The target is a DUF1232 domain-containing protein from Gammaproteobacteria: MNEQEAKEKLESSSRKVTDKDIQHVLDKEQIIEEKVQKSGTLRKYFNVVKSMYGLVKAYWKGEYREIPWFTIAAIVTALLYVFNPLDVLPDVIPFLGLTDDALILAVCLKLVQQDLDDYEAWRAENDSPGSEHPDTNIE
The binder is a 64-residue minibinder, which began as: SRRRRRFTEMFEEFDEVAAEALEILEARVPGDDERKRRLLDELYDAKRRGDFIAFLRTLIEFLA

Co-folded model of the target and the binder:
Amino acid sequence: MNEQEAKEKLESSSRKVTDKDIQHVLDKEQIIEEKVQKSGTLRKYFNVVKSMYGLVKAYWKGEYREIPWFTIAAIVTALLYVFNPLDVLPDVIPFLGLTDDALILAVCLKLVQQDLDDYEAWRAENDSPGSEHPDTNIE
Amino acid sequence: SRRRRRFTEMFEEFDEVAAEALEILEARVPGDDERKRRLLDELYDAKRRGDFIAFLRTLIEFLA
Repeated sequence: MNEQEAKEKLESSSRKVTDKDIQHVLDKEQIIEEKVQKSGTLRKYFNVVKSMYGLVKAYWKGEYREIPWFTIAAIVTALLYVFNPLDVLPDVIPFLGLTDDALILAVCLKLVQQDLDDYEAWRAENDSPGSEHPDTNIE
Repeated sequence: SRRRRRFTEMFEEFDEVAAEALEILEARVPGDDERKRRLLDELYDAKRRGDFIAFLRTLIEFLA
């Protein structure tokens, strides 16, 4: 599979996520972050979830667009699970040392970690008072 | 500086993480649970297609 074929496949895969899904996840940021912070199994992901929200917000506002849409779609999908299922599923399956919520976040994180790292580097350059002009990486 | 990840590398990373997740899930399926067996088949199909979103959504349904 060549690079263009891979790009087309990933874009096709991510079309299932809509702007309404993004807006919904952003509207529930405080609730989701509190659930993650208060969960014994999810608390270790709290800073990652904050980074995910930072990235999605920057993307939604048009401030940071140098990531594939599928990354946004994957993050939004995982965050919708964290918000929705905690009231329905008992989080009591320590089998293999994982809970259901933690498995979904772990899978999502493995898929998007590089893009989160790139976003955090971009943010450090652009959110600091007195920071220099942002670099444009065009190849 | 760190170069941007290629789309082909993203597929390889998805394939790896999906395989790891499927190993965990296979250990959790009772032999006579028709719903989880169907969802497991759907997860394998999403992995084979490289469909990240279908994989995550089906994983969510499996774990619900």

The site on the target is mixed in character. Its greasy part is built from L10, F70, A73, A74, T77 and Y81, continuing through F95, L96, L103, I104, V107 and L111. Around it lie charged residues, with E3, K7, K9, K16 and K110 among them, and D100 and D115 on the acidic side. The loop around S12 and S13 offers polar groups. The binder meets this surface with its N-terminal loop, its long helix 1 and its C-terminal helix 3, while helix 2 mostly stays clear. Everything below, structures and binding outcomes alike, was estimated by computation from predicted interfaces, and nothing has been measured.

The first round combined I24F, L25I and F52M, and predicted affinity was lower, so the starting design was kept. On the binder, I24 and L25 in helix 1 had only grazed the target's L103, while F52, at the start of helix 3, sat against L10 and F70. The model did not place the changed binder reliably, so its new contacts can't be read. All three replacements are still greasy, so a simple loss of hydrophobic character doesn't explain the result.

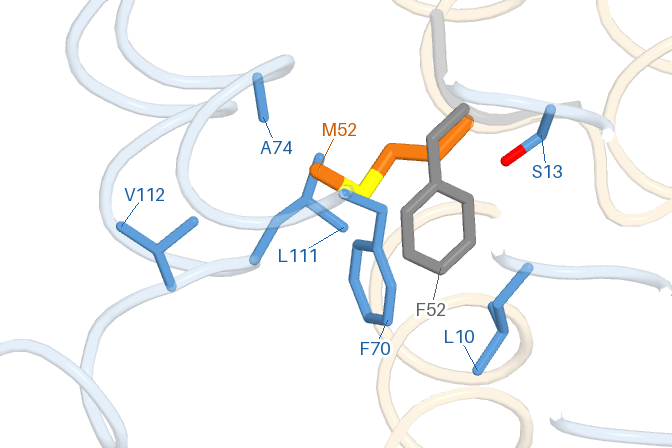
F52M in close-up, with the old side chain in gray, the new one in orange and target residues L10, S13, F70, A74, L111 and V112 in blue. Here and below, any dashes link polar atoms that lie close in one sampled model; the text goes by what most predictions agree on, which may be fewer bonds.

The next round made F11H and L56I in the starting design. The pair was expected to hurt binding, and neither change was kept. F11, in helix 1, had rested against M1 of the target, and L56, in helix 3, against A74 and T77. Isoleucine is as greasy as leucine but branches differently, so it may fit less well there. No trustworthy complex was predicted, and the two effects can't be separated.

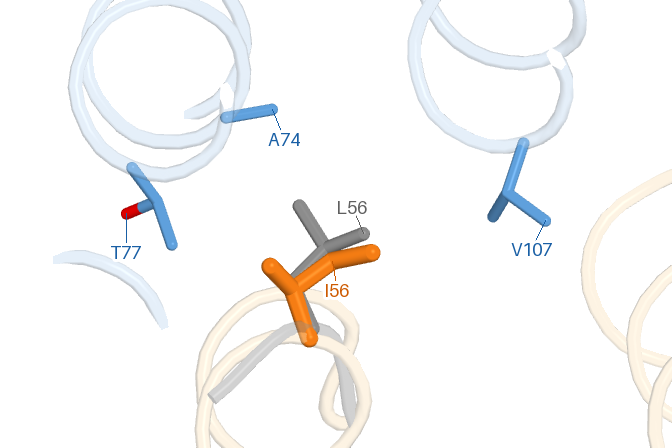
L56I laid onto the earlier design's pose, with target residues A74, T77 and V107.

L56R was then tried alone, again on the starting design, and it too was expected to reduce affinity. It was dropped. Here the loss belongs to one residue: leucine had been lying against A74 and T77, and arginine is long and charged. Burying that charge against a small, mostly nonpolar patch is probably costly, though the new side chain's position was not predicted with confidence.

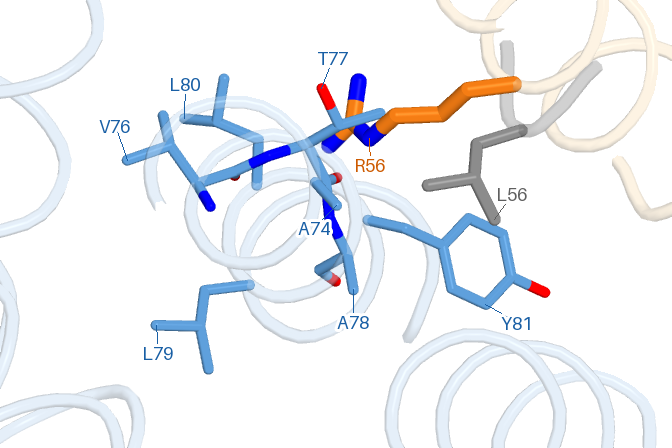
L56R laid onto the earlier design's pose, with target residues A74, V76, T77, A78, L79, L80 and Y81.

The following round joined F7Y + F52G + L63V, and predicted affinity was higher. All three were carried forward. Y7, near the start of helix 1, kept its backbone hydrogen bond to E3 and its contacts with A6, K7 and P68, and its side chain gained a hydrogen bond to E11. G52 gave up most of the phenylalanine's contact with L10 and F70, while neighboring G50 formed a backbone-to-backbone hydrogen bond with L10. V63, near the end of helix 3, kept D100 and I104 but let go of L103. The tyrosine's added polar group may have helped, but the round doesn't show which change mattered.

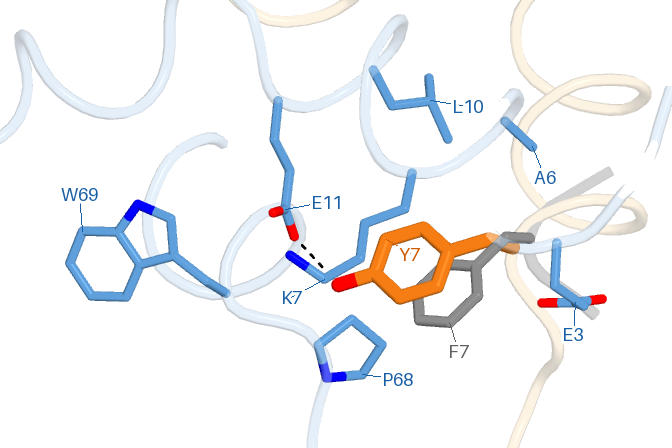
F7Y in close-up, with target residues E3, A6, K7, L10, E11, P68 and W69.

With that as the best design so far, R6Y and T8K were tried together, and a large predicted loss followed. Both were discarded. R6, in the N-terminal loop, had been lying against E3, and T8 had bonded to E3 through both its backbone and its side chain. Tyrosine at position 6 removes a positive charge beside an acidic residue, a plausible part of the cost. The altered interface was not resolved well enough to say more.

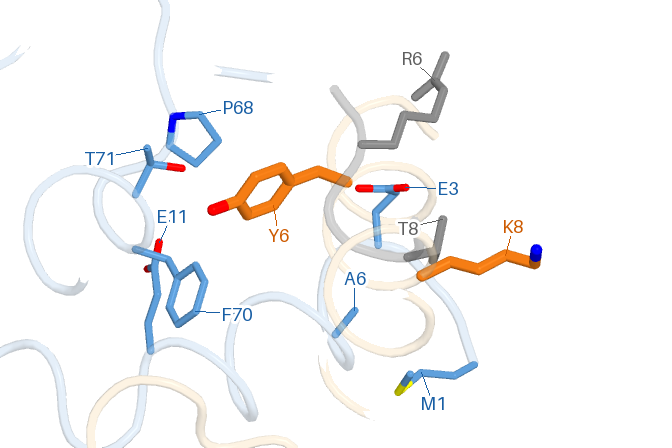
T8K and R6Y laid onto the earlier design's pose, with target residues M1, E3, A6, E11, P68, F70 and T71.

Another round paired E20R with V63L, the second restoring the original leucine. Predicted affinity was much lower, and the best design so far stood. E20, midway along helix 1, had formed a salt bridge with the target's K110. Arginine there would set like charge against like, which probably hurts. V63 had touched D100 and I104, but what leucine did in its place is unclear, because the predicted pose was not dependable.

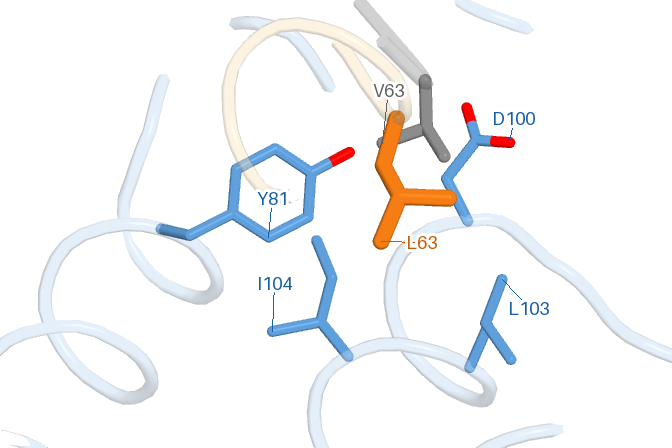
V63L laid onto the earlier design's pose, with target residues Y81, D100, L103 and I104.

R3H, D51F and A54S came next as a set, and they were expected to reduce affinity sharply. None was kept. D51, in the loop before helix 3, had hydrogen-bonded to S12 and S13; R3 and A54 had made only light contact, with D118 and S13. Phenylalanine can't replace the aspartate's side-chain hydrogen bonds, which may account for some of the loss. No reliable new contacts were available to test that.

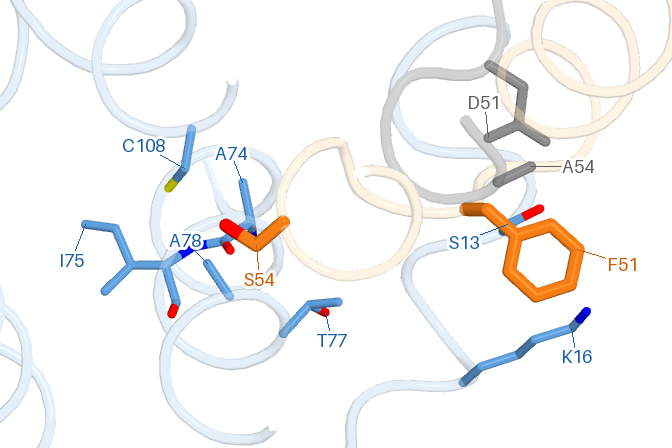
D51F and A54S laid onto the earlier design's pose, with target residues S13, K16, A74, I75, T77, A78 and C108.

A21T was tested by itself, and the predicted gain was large, so T21 joined the best design so far. Position 21 is in helix 1, near V107. Alanine had touched V107 lightly and threonine did the same, while nearby V17 lost its own contact with that residue. The listed contacts therefore don't explain the improvement, but the credit does belong to this single change.

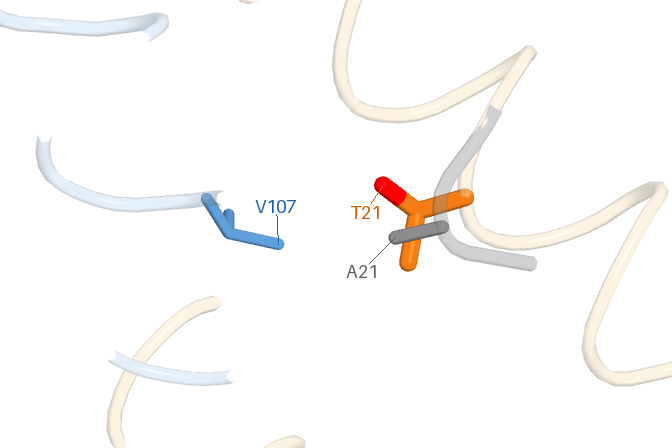
A21T in close-up, with target residue V107.

I24F returned in a new setting, this time with A64Q, and the pair was expected to enhance affinity. Both were carried forward. In helix 1, I24 had only skimmed F95, whereas F24 lay firmly against L96. At the C-terminal end, A64 had no steady partner, and Q64 settled against Y81. The larger side chains probably reach target surface that the smaller ones missed, though their shares of the gain are unknown.

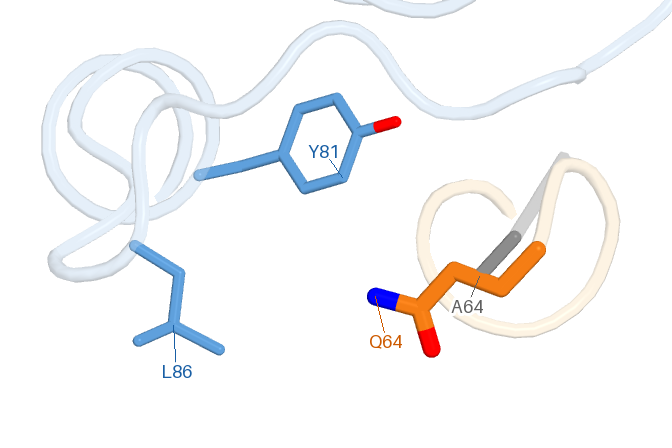
A64Q in close-up, with target residues Y81 and L86.

A set of three, R4K, F14Y and R49D, then brought a steep drop in predicted affinity and was rejected. F14, in helix 1, had been tucked against L10 and L111, while R4 lightly touched D118 and R49 lightly touched K9. Tyrosine brings a polar hydroxyl to a greasy pair of leucines, which may be unfavorable. The model gave no firm pose for the variant, and the three changes remain entangled.

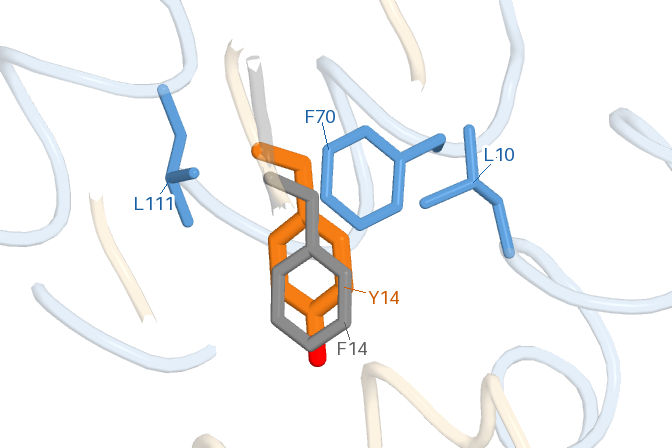
F14Y laid onto the earlier design's pose, with target residues L10, F70 and L111.

Y7R + G52R was also expected to hurt badly, and the best design so far was left unchanged. By this point Y7 touched A6, K7, E11 and P68, and its side chain hydrogen-bonded to E11 and to the backbone of W69. G52 lay lightly near K9, L10 and F70. Both arginines would add positive charge close to target lysines, a likely source of strain, but their actual placement was uncertain.

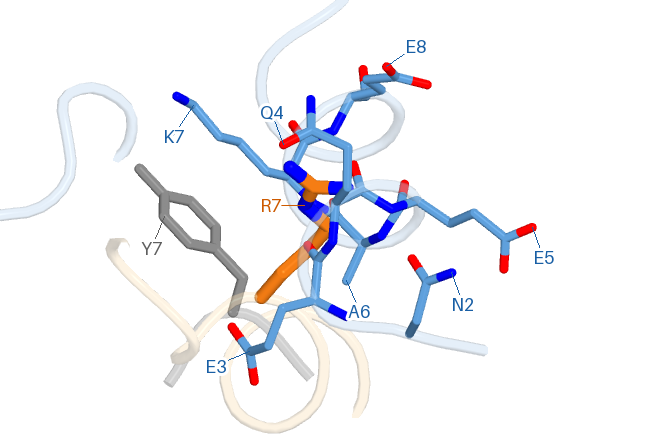
Y7R laid onto the earlier design's pose, with target residues N2, E3, Q4, E5, A6, K7 and E8.

The next pair, L25Y and V63A, gave a far lower predicted affinity and was set aside. Y25 did gain a firm contact with L103, where L25 had made only light ones with F95, L96 and L103. A63, however, held on to D100 alone, losing the valine's contacts with Y81 and I104. Alanine is probably too small to fill that space. The binder also shifted on the target, so the loss can't be pinned on either residue.

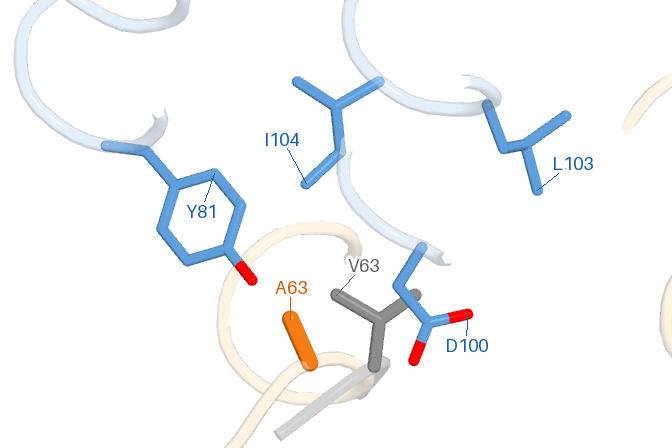
V63A in close-up, with target residues Y81, D100, L103 and I104.

E13R and D41A together raised predicted affinity, and both entered the best design so far. E13, in helix 1, had made no steady contact; R13 formed a side-chain hydrogen bond to the backbone of K110. D41, in helix 2, touched nothing on the target, and neither did A41. The new hydrogen bond is the visible candidate for the gain, though a contribution from D41A can't be excluded.

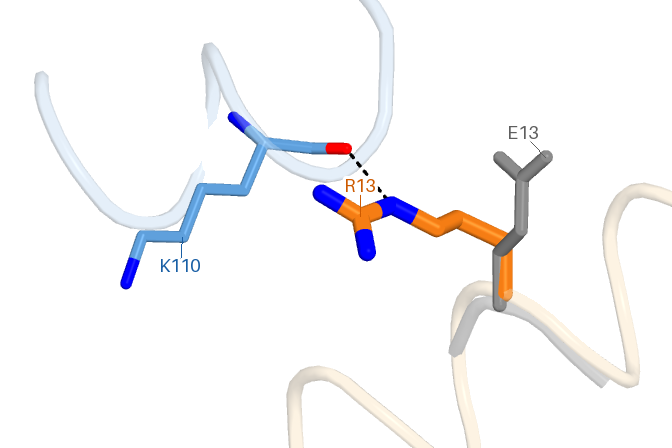
E13R in close-up, with target residue K110.

L25V + I53F followed, with a large predicted loss, and neither was retained. I53, in helix 3, had sat against S13, F70, A73 and A74. Phenylalanine reached more of the target, adding S14, V17 and T77 and a backbone-to-backbone hydrogen bond with L10. V25 lost even the leucine's light touch on L103. The richer contacts at position 53 run against the outcome, so the contact picture doesn't explain it.

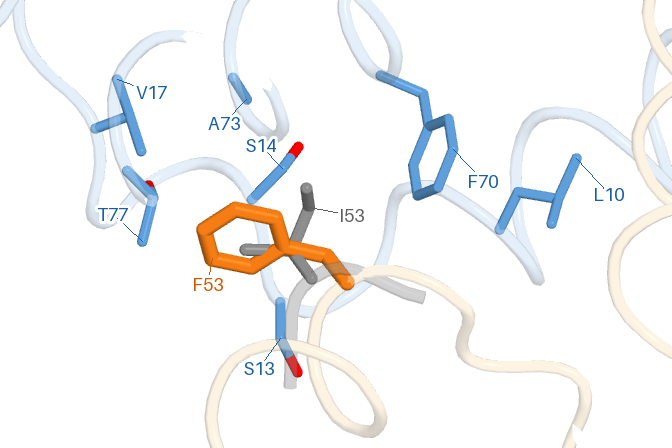
I53F in close-up, with target residues L10, S13, S14, V17, F70, A73 and T77.

T8K, F11A and L43M were then combined, and predicted affinity was essentially unchanged. The best design so far was not replaced. K8 kept the backbone hydrogen bond to E3 but lost the threonine's side-chain one, while adding contact with M1. A11 retained only faint contact where phenylalanine had covered M1, K9 and L10. Position 43 faced no target residue either way. R6 gained a salt bridge with D118, and this may have offset the lost contacts.

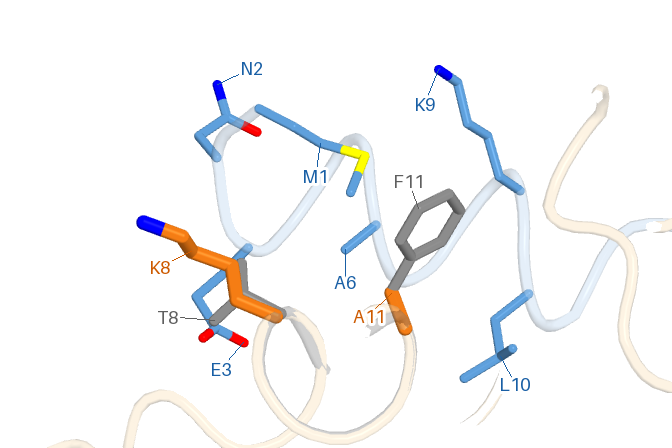
T8K and F11A in close-up, with target residues M1, N2, E3, A6, K9 and L10.

T8K was next added to L25V and I53F, and the trio was again expected to reduce affinity severely. It was not kept. T8 had been bonded to E3, L25 had brushed L103, and I53 had covered S13, F70, A73 and A74. Lysine at position 8 evidently did not rescue the other two. With no settled pose, the contacts offer no further explanation.

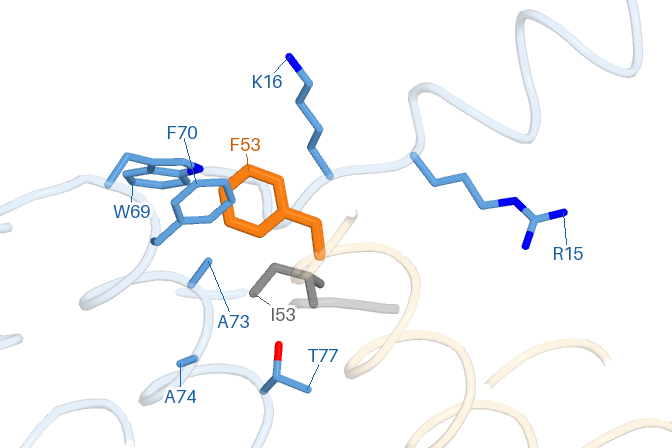
I53F in close-up, with target residues R15, K16, W69, F70, A73, A74 and T77.

I53F was tried once more, now with E61K, and predicted affinity was lower, so both were dropped. F53 again gained the backbone-to-backbone hydrogen bond with L10 and touched S13, S14, V17 and A73, but it lost F70 and A74. Position 61 made no steady contact before or after. The bulkier ring may simply suit this spot less well than isoleucine, although E61K was present too.

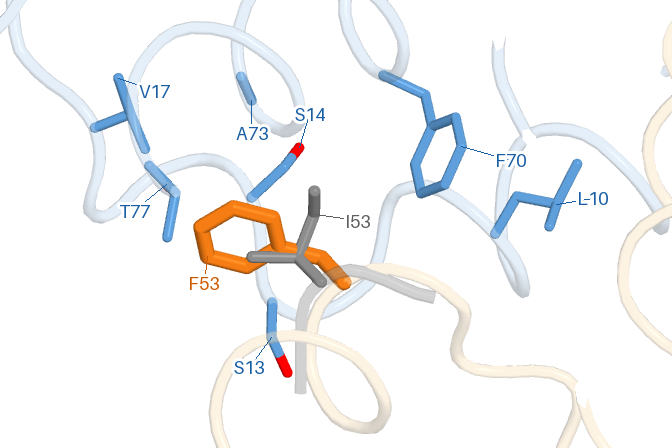
I53F in close-up, with target residues L10, S13, S14, V17, F70, A73 and T77.

That was the last round. The best design overall is the one that took in E13R + D41A, on top of F7Y, F52G, L63V, A21T, I24F and A64Q. Its predicted affinity is much higher than the starting design's: SRRRRRYTEMFERFDEVAAETLEFLEARVPGDDERKRRLLAELYDAKRRGDGIAFLRTLIEFVQ

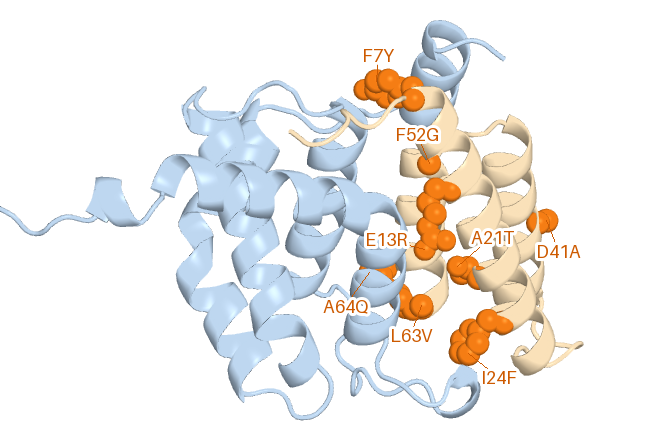
The whole final complex, with the target in pale blue, the binder in pale orange and the side chains that differ from the start as orange spheres.

For this target, the predictions favor a binder that covers the greasy surface with well-sized nonpolar side chains and meets the polar edges with matching partners. In helix 3, L56 should stay leucine: arginine alone was predicted to be harmful, and isoleucine lost in company. Isoleucine is favored at 53, since phenylalanine appeared in three losing combinations despite making good contacts. Valine looks best at 63, where alanine and leucine both fell in losing sets. In helix 1, F14 suits L10 and L111, and F24 reaches L96.

At the edges, Y7 pairs with E11, E20 with K110 and D51 with the S12–S13 loop, while R13 bonds to the backbone of K110. Glycine is favored at 52, where methionine and arginine were both in losing sets. Position 11 seems more forgiving, since alanine there came with no overall change. Threonine at 21 has the clearest support of any gain, having been tested alone, though its contacts don't say why. The main things to avoid are charge against the A74–T77 patch, a positive charge at position 20 where E20 meets K110, and the assumption that more contacts must mean higher predicted affinity.